Substitutions in an antibody Fv designed against a bacterial transporter

The target was a bacterial transporter, or possibly one domain of it, with this sequence: MSEKQSADPMHGMTLEKILQALVEHFGWPELGRRIAIRCFNHEPSIKSSLVFLRRTPWARSQVEALFVEMKTRPQRPAAKDERPRLFVPKPR

The starting Fv faced a largely helical site, where exposed aromatic side chains lay between basic residues on one side and acidic ones on the other. Its sequence was: VH: EVQLVQSGAEVKKPGESLKISCKGSGYTGTLYFMGWVRQMPGKGLEWMGYIILGVSLTRYSEKFKVQVTISADKSISTAYLQWSSLKASDTAMYYCARNQNIPGGSPVYDVWGQGTLVTVSS VL: DIVMTQTPLSLSVTPGQPASISCRSSQSLVDDFGDTYLHWYLQKPGQSPQLLIYEASNRASGVPDRFSGSGSGTDFTLKISRVEAEDVGVYYCMQNFGESWTFGQGTKVEIK

Predicted complex (target, then binder):
């Protein structure tokens, strides 16, 4: 088995789980912009996308690469959601 | 505009190691897709594999997966092709090429490096 | 691996005459969306390969309209309507459908 809980973000991940994570993180419109394939841009769904990805090695590589990038980045790519945060309200 | 510049020609002896490079410039974005293609003297083109530089994710031709290592240094937009022990049969021209997705379609090699001639002789 | 077979392996063409190159794959290159994973490259003498046709029939940027591609499934054709001196070189079909991507053997085009 891996020596430790692997630093490999894809360890223990099925293609379906990878795709689910990407859709949850980016949503279909942004995912289809980052990976410009038909199944992400025309009536997208997890089911239809898995059919294509399981048959298409180059597309699978791109999906896996985006997943690894998402998991290894130091911060989220949601800069527009970075409004001032009131995690600890200022005392008044 | 994207350009791919490869390292210079190499003359080596059997058993020596070698690492040749392909540097991309003009590429935008965080993920860089580069492939390697071999052309033996007087022969056709053979796909070896590709790397996605940003994450160092590779895919190899079955023929080449145990013969070479494809790697990258994202910080300088550079991909590498490496042998641990060269053979005379490794004498060839080696090209790098950029993969680019065409909307609704597969990636294609639309930009090629100038090639690196590797000569391995006793 | 998907085997790509080109015919002929060599052509000698009078300038201004047409040329036709056939490429056959050992299995269909068409996916469930109808997209075709067959591409054509030209390698001019002493140069790197350059993309001519992608997805069987689409000309790459800057490629003259005398080049055309056709076919589907397993049978594909590249045509040059009027061969010019600058068209000399080796033409390769290539598939990127399978686990390993493969080229045809090449067709050398020369001017008579």
């Amino acid at each position: 088995m891996s020596e430790k809980q692997s630093a490999d973000p894809m360890h223990g991940m099925t293609l379906e789980k990878i795709l689910q994570a990407l859709v949850e993180h980016f949503g279909w419109p942004e995912l289809g912009r980052r990976i410009a394939i038909r199944c992400f841009n025309h009536e997208p769904s997890i089911k239809s996308s898995l059919v294509f990805l399981r048959r298409t090695p180059w597309a699978r590589s791109q999906v896996e690469a985006l997943f690894v990038e998402m998991k290894t980045r130091p911060q989220r790519p949601a800069a527009k959601d970075e409004r001032p945060r009131l995690f600890v309200p200022k005392p008044r | 505009e994207v350009q791919l510049v490869q390292s210079g020609a190499e003359v080596k002896k059997p058993g020596e190691s070698l690492k040749i490079s392909c540097k991309g410039s003009g590429y935008t974005g965080t993920l860089y897709f580069m492939g390697w293609v071999r052309q033996m003297p007087g022969k056709g083109l053979e796909w070896m594999g590709y790397i996605i530089l940003g994450v160092s994710l590779t895919r190899y031709s079955e023929k080449f997966k145990v013969q070479v290592t494809i790697s990258a240094d994202k910080s300088i937009s550079t991909a590498y092709l490496q042998w641990s022990s060269l053979k005379a049969s490794d004498t060839a021209m080696y090209y790098c090429a950029r993969n680019q997705n065409i909307p609704g379609g597969s990636p294609v090699y639309d930009v090629w490096g100038q090639g690196t001639l590797v000569t391995v002789s006793s | 691996d998907i085997v790509m077979t080109q015919t002929p392996l060599s052509l000698s063409v009078t300038p201004g005459q047409p040329a036709s190159i056939s490429c056959r794959s050992s299995q269909s290159l068409v996916d469930d969306f109808g997209d075709t994973y067959l591409h054509w490259y030209l390698q001019k003498p002493g140069q790197s390969p350059q993309l001519l046709i992608y997805e069987a029939s689409n000309r790459a940027s800057g490629v003259p309209d005398r080049f055309s591609g056709s076919g589907s499934g397993t049978d594909f054709t590249l045509k040059i309507s009027r061969v010019e001196a600058e068209d000399v070189g080796v033409y390769y079909c290539m598939q990127n459908f399978g686990e390993s991507w493969t080229f045809g053997q090449g067709t050398k085009v020369e001017i008579k």

Binder residues carry the prefix H: (heavy chain) or L: (light chain), target residues have no prefix, and numbering is sequential along each chain. Initially, CDR-H1 and CDR-H2 lay along the helix from Pro57 to Glu69, CDR-H3 and L:Tyr37 rested against Trp58, and CDR-L1 met Arg38, Phe52 and Arg55. All structures and binding outcomes here were computed, and none was measured experimentally. Each step was made on, and compared with, the best design so far, called the incumbent.

1. H:Pro103Gly, in CDR-H3, left predicted binding essentially unchanged. The proline had only grazed Ala36, and the glycine made no stable contact, so neither the ring nor its rigidity appeared to matter much. The starting design remained the incumbent.

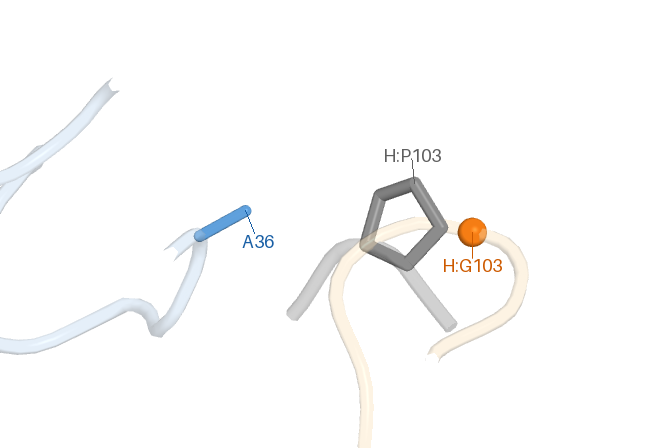
H:Pro103Gly beside Ala36, with the old side chain in gray, the new residue in orange and the target in blue. In every panel, a dashed line is a polar contact in that particular model; a bond that most other predictions lack is treated as absent in the text.

2. H:Leu31Ile, in CDR-H1, was predicted to be deleterious and was dropped. Leucine had lain against Glu69, whereas isoleucine settled on Ala65, and H:Leu57 lost contact with Ser61. The two side chains are isomers, so the cost probably came from shape, with isoleucine branching closer to the backbone.

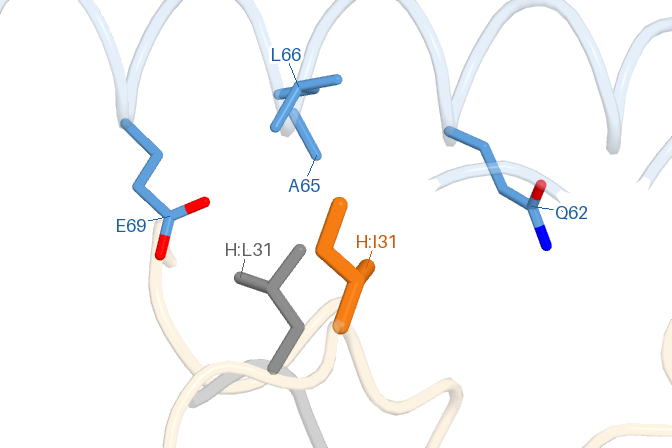
H:Leu31Ile with Gln62, Ala65, Leu66 and Glu69.

3. L:Tyr37Leu, in CDR-L1, reduced predicted binding. The tyrosine had packed against Trp58, which leucine scarcely reached. The Fv shifted, bringing H:Phe33 onto Trp58, and Gln62 took a hydrogen bond from the H:Leu31 backbone in place of the one from H:Asn101. A long, flat ring probably suited the indole better, and tyrosine stayed.

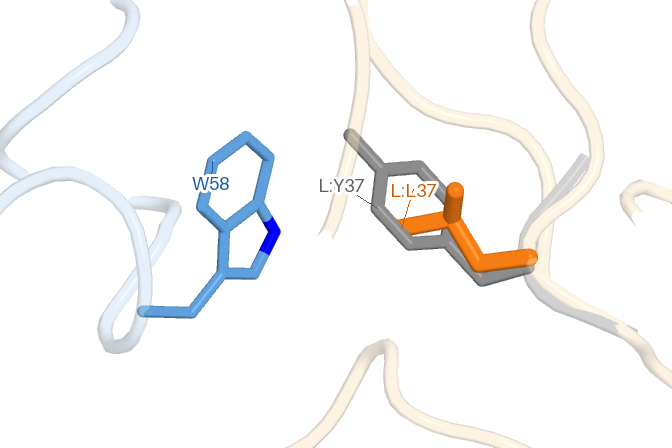
L:Tyr37Leu beside Trp58, with the old binder superposed on the new pose.

4. H:Tyr50Phe, in CDR-H2, was predicted to destabilize the complex and was not kept. Removing the hydroxyl eliminated the hydrogen bond to Ser61 and most of the packing there. H:Arg59 left Pro57 and bonded to Ser61 instead, apparently without making up the loss.

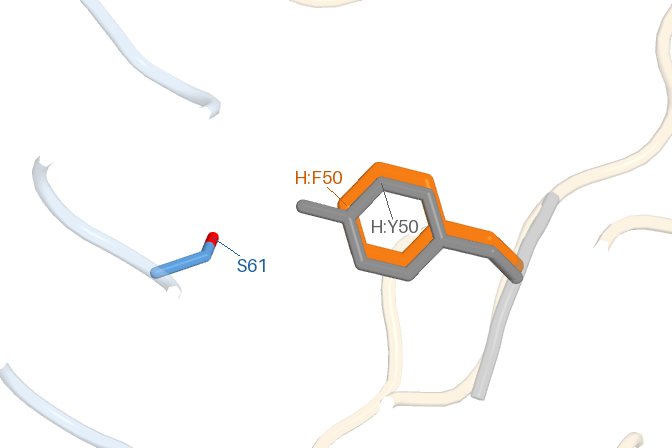
H:Tyr50Phe beside Ser61, with the old binder superposed on the new pose.

5. L:Phe33Tyr, in CDR-L1, improved predicted binding and gave a new incumbent. Both rings lay against Arg38, Cys39 and Phe52. Elsewhere, H:Phe33 gained contact with Trp58, while H:Asn101 lost its hydrogen bond to Gln62. A more polar ring might suit a surface bordered by arginine, but the hydroxyl showed no bond to the target, and the contacts did not clearly explain the gain.

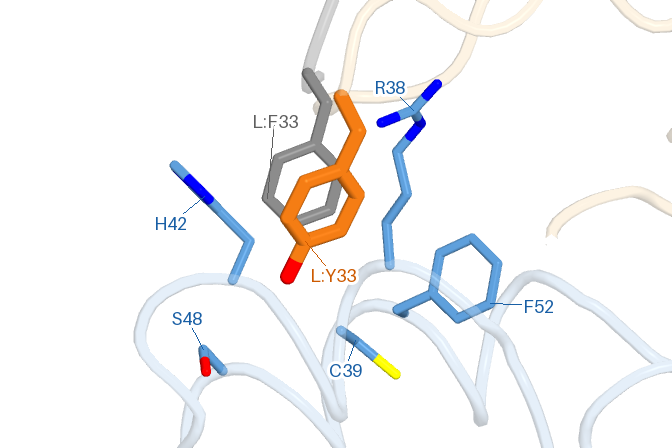
L:Phe33Tyr with Arg38, Cys39, His42, Ser48 and Phe52.

6. L:Tyr33Ser in CDR-L1, together with L:Glu99Arg in CDR-L3, was expected to reduce affinity sharply. In a shifted pose, serine still touched Arg38 but gave up Cys39 and Phe52, and arginine only brushed Pro57, where glutamate had packed. Losing the ring was one plausible cause, and placing a positive charge near Arg60 was another. Their effects could not be separated, and both were discarded.

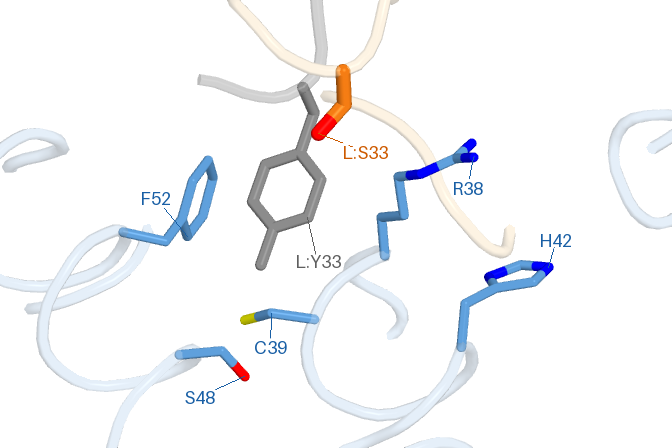
L:Tyr33Ser with Arg38, Cys39, His42, Ser48 and Phe52.

7. H:Gly104Phe, in CDR-H3, was predicted to stabilize the complex and was carried forward. The main-chain hydrogen bond with Ala36 survived, and the new ring packed against Ala36, Ile37, Arg38, Asn41 and Arg92. The pose moved, bringing H:Gln100 and H:Ile102 onto Phe87 in the target's C-terminal tail. The benefit probably came from covering surface that glycine had left open.

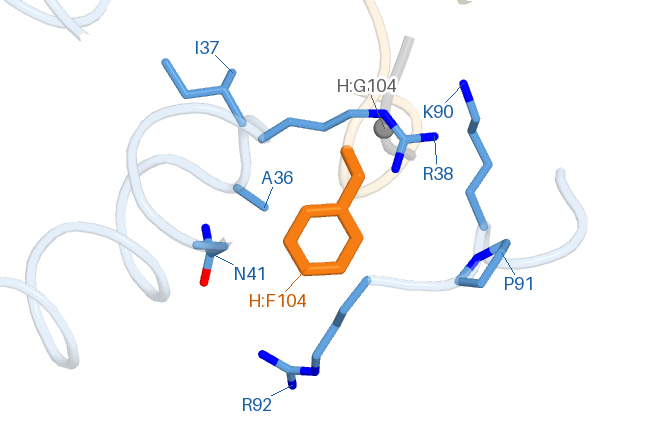
H:Gly104Phe with Ala36, Ile37, Arg38, Asn41 and Lys90 through Arg92.

8. H:Asp110Gly, at the base of CDR-H3, was predicted to be neutral, so the incumbent stood. Aspartate had rested on Leu86, while glycine found no lasting partner, and a change of pose took H:Gln100 and H:Ile102 off Phe87. These tail contacts therefore seemed to contribute little.

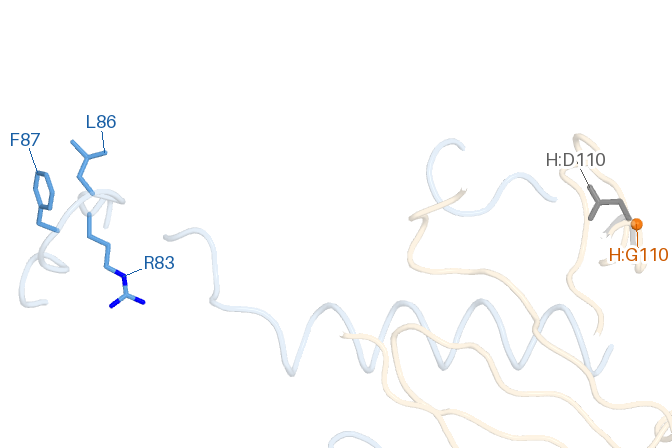
H:Asp110Gly with Arg83, Leu86 and Phe87.

9. With L:Ser61Glu, in CDR-L2, predicted binding was about the same. Serine had packed on Leu86 and shared a main-chain hydrogen bond with it. Glutamate merely skimmed Arg85 and Leu86 and formed no salt bridge. Again a tail contact appeared dispensable, and the substitution was not adopted.

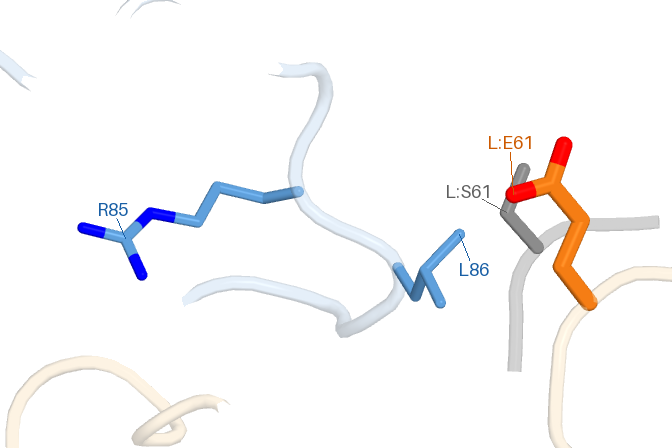
L:Ser61Glu beside Arg85 and Leu86.

10. H:Gly105Asp, in CDR-H3, was predicted to be strongly deleterious and was rejected. Glycine had lightly touched Ala36, Trp58 and Lys90, and aspartate kept only the faint contact with Trp58. H:Gln100 and H:Asp110 came off the tail, but similar losses had been tolerated in step 8. The contacts left the size of the penalty unexplained, although a carboxylate partly shielded from water without a partner could have been costly.

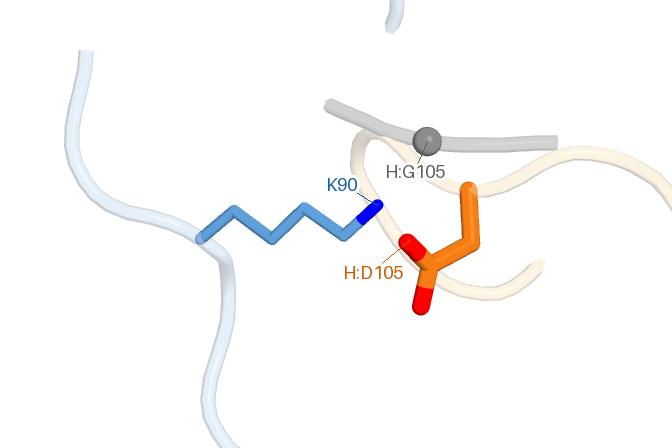
H:Gly105Asp beside Lys90.

11. H:Gly105Arg, at the same position, was expected to leave affinity unchanged, and glycine was retained. Arginine also just grazed Trp58, while the Fv shifted, losing packing on Phe87 and bringing L:Asp31 against Phe52. Since this much larger residue was accommodated, aspartate's problem was more likely its negative charge than its bulk.

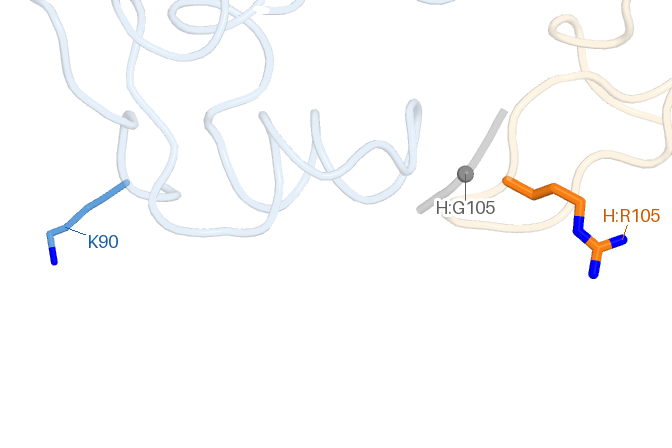
H:Gly105Arg beside Lys90.

12. L:Asp35Tyr, in CDR-L1, reduced predicted binding. Aspartate had formed salt bridges with Arg38 and Lys90. Tyrosine exchanged these for a hydrogen bond to the Arg38 backbone and packing that extended from Arg38 to Phe52 and Trp58. The altered pose added further hydrogen bonds to Arg38 but lost contacts on Phe87. Charge pairing seemed to be worth more in this basic patch than the added contacts, and aspartate stayed.

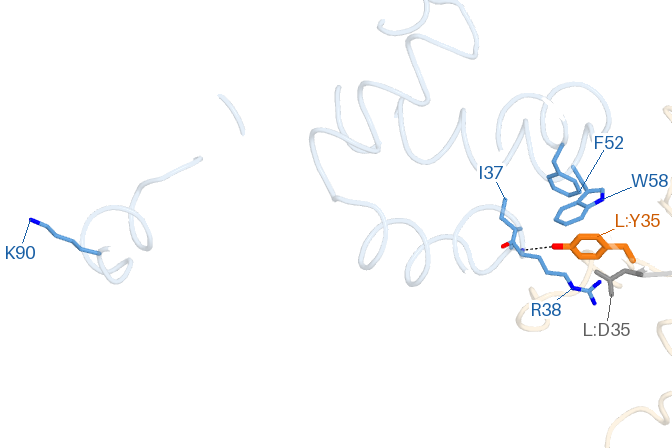
L:Asp35Tyr with Ile37, Arg38, Phe52, Trp58 and Lys90.

13. H:Leu31Trp in CDR-H1 and H:Leu57Ile in CDR-H2 were together predicted to be neutral. H:Leu31 had by now come to rest on Gln62, whereas tryptophan reached Glu69, Pro84 and Leu86. Isoleucine kept leucine's contacts with Ser61 and Glu64 and added Ala65. The pose changed, rearranging the CDR-H3 contacts on Phe87. Each substitution may have been harmless, or their effects may have cancelled, and neither was kept.

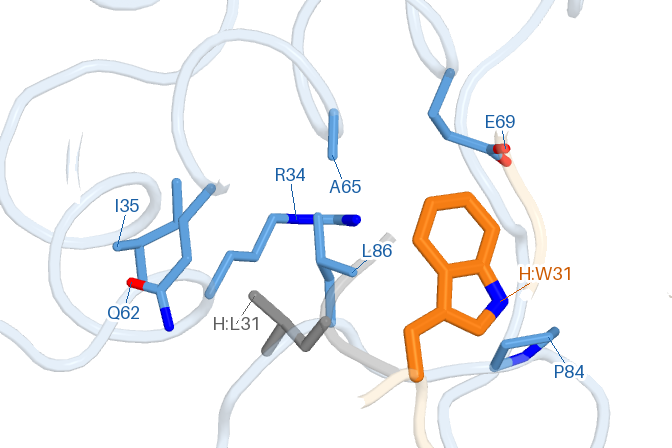
H:Leu31Trp with target residues including Gln62, Ala65, Glu69, Pro84 and Leu86.

14. H:Phe33Trp in CDR-H1, combined with H:Gly54Ser in CDR-H2, was expected to enhance affinity, and both entered the incumbent. Tryptophan held on to Trp58 and Gln62 but released Ser61. Where glycine had made no stable contact, serine hydrogen-bonded to Glu69 and, through its backbone, to Arg73. H:Thr28 also bonded to Glu82 and H:Lys74 met Arg73, while H:Phe104 left Ile37 and Arg38 and H:Ser106 left Trp58. The new polar bonds or the broader ring could have been responsible, as neither substitution was tried alone.

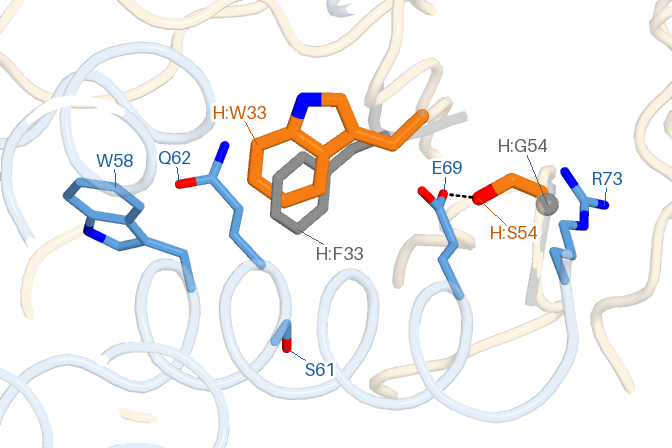
H:Phe33Trp and H:Gly54Ser with Trp58, Ser61, Gln62, Glu69 and Arg73.

15. L:Phe97Gly, in CDR-L3, made no appreciable difference to predicted binding and was not adopted. The ring had barely reached Arg55, and glycine sat just as loosely by Arg55 and Pro57. As the pose shifted, H:Ser106 returned to Trp58 and the recently gained contacts with Glu82 and Arg73 disappeared, suggesting that they were not essential.

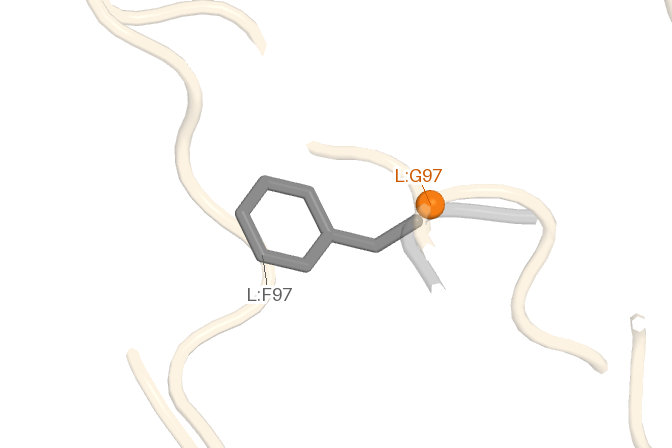
L:Phe97Gly, with no target residue near enough to be drawn.

16. H:Val55Leu, in CDR-H2, was predicted to destabilize the complex severely and was discarded. Valine had fitted against Ala65, Val68 and Glu69, whereas leucine lost Glu69. The hydrogen bonds from H:Ser54 to Glu69 and from H:Thr28 to Glu82 also went, as did the contact of H:Leu31 with Gln62. The longer side chain probably could not sit as closely on the helix and disturbed its neighbors.

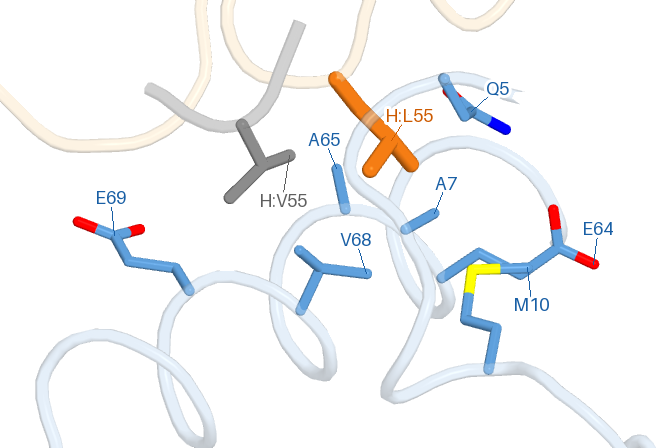
H:Val55Leu with target residues including Met10, Glu64, Ala65, Val68 and Glu69.

The best design was the one from step 14, carrying L:Phe33Tyr, H:Gly104Phe, H:Phe33Trp and H:Gly54Ser. Its predicted binding was greatly improved over the start, and its interface was modelled with confidence. Its sequence was: VH: EVQLVQSGAEVKKPGESLKISCKGSGYTGTLYWMGWVRQMPGKGLEWMGYIILSVSLTRYSEKFKVQVTISADKSISTAYLQWSSLKASDTAMYYCARNQNIPFGSPVYDVWGQGTLVTVSS VL: DIVMTQTPLSLSVTPGQPASISCRSSQSLVDDYGDTYLHWYLQKPGQSPQLLIYEASNRASGVPDRFSGSGSGTDFTLKISRVEAEDVGVYYCMQNFGESWTFGQGTKVEIK

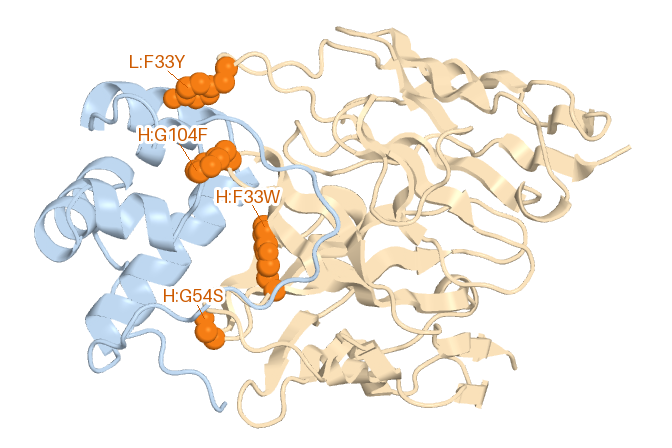
The whole final complex, with the target in pale blue, the binder in pale orange and the side chains that differ from the start as orange spheres.

Overall, the predictions favored aromatic side chains over the surface running from Trp58 to Ala36: L:Tyr37 on Trp58, L:Tyr33 on Arg38, Cys39 and Phe52, and H:Phe104 by Ala36 and Asn41. They also favored an acidic residue, L:Asp35, between Arg38 and Lys90. L:Asp32 and L:Glu99 paired similarly with Arg55 and Arg60, though neither was tested alone. Along the helix, the preference was for the hydroxyl of H:Tyr50 at Ser61, the compact H:Val55 at Ala65 and Val68, and, as a pair, H:Trp33 on Trp58 with H:Ser54 bonded to Glu69.

The predictions argued against a negative charge in place of H:Gly105, lengthening H:Val55 to leucine, isoleucine in place of H:Leu31, removing the CDR-L1 rings, and trading the salt bridges of L:Asp35 for packing. Contacts with the tail from Glu82 to Phe87 could be lost with little predicted effect, so the modelled binding seemed to depend mainly on close fit and matched charge over the helical site.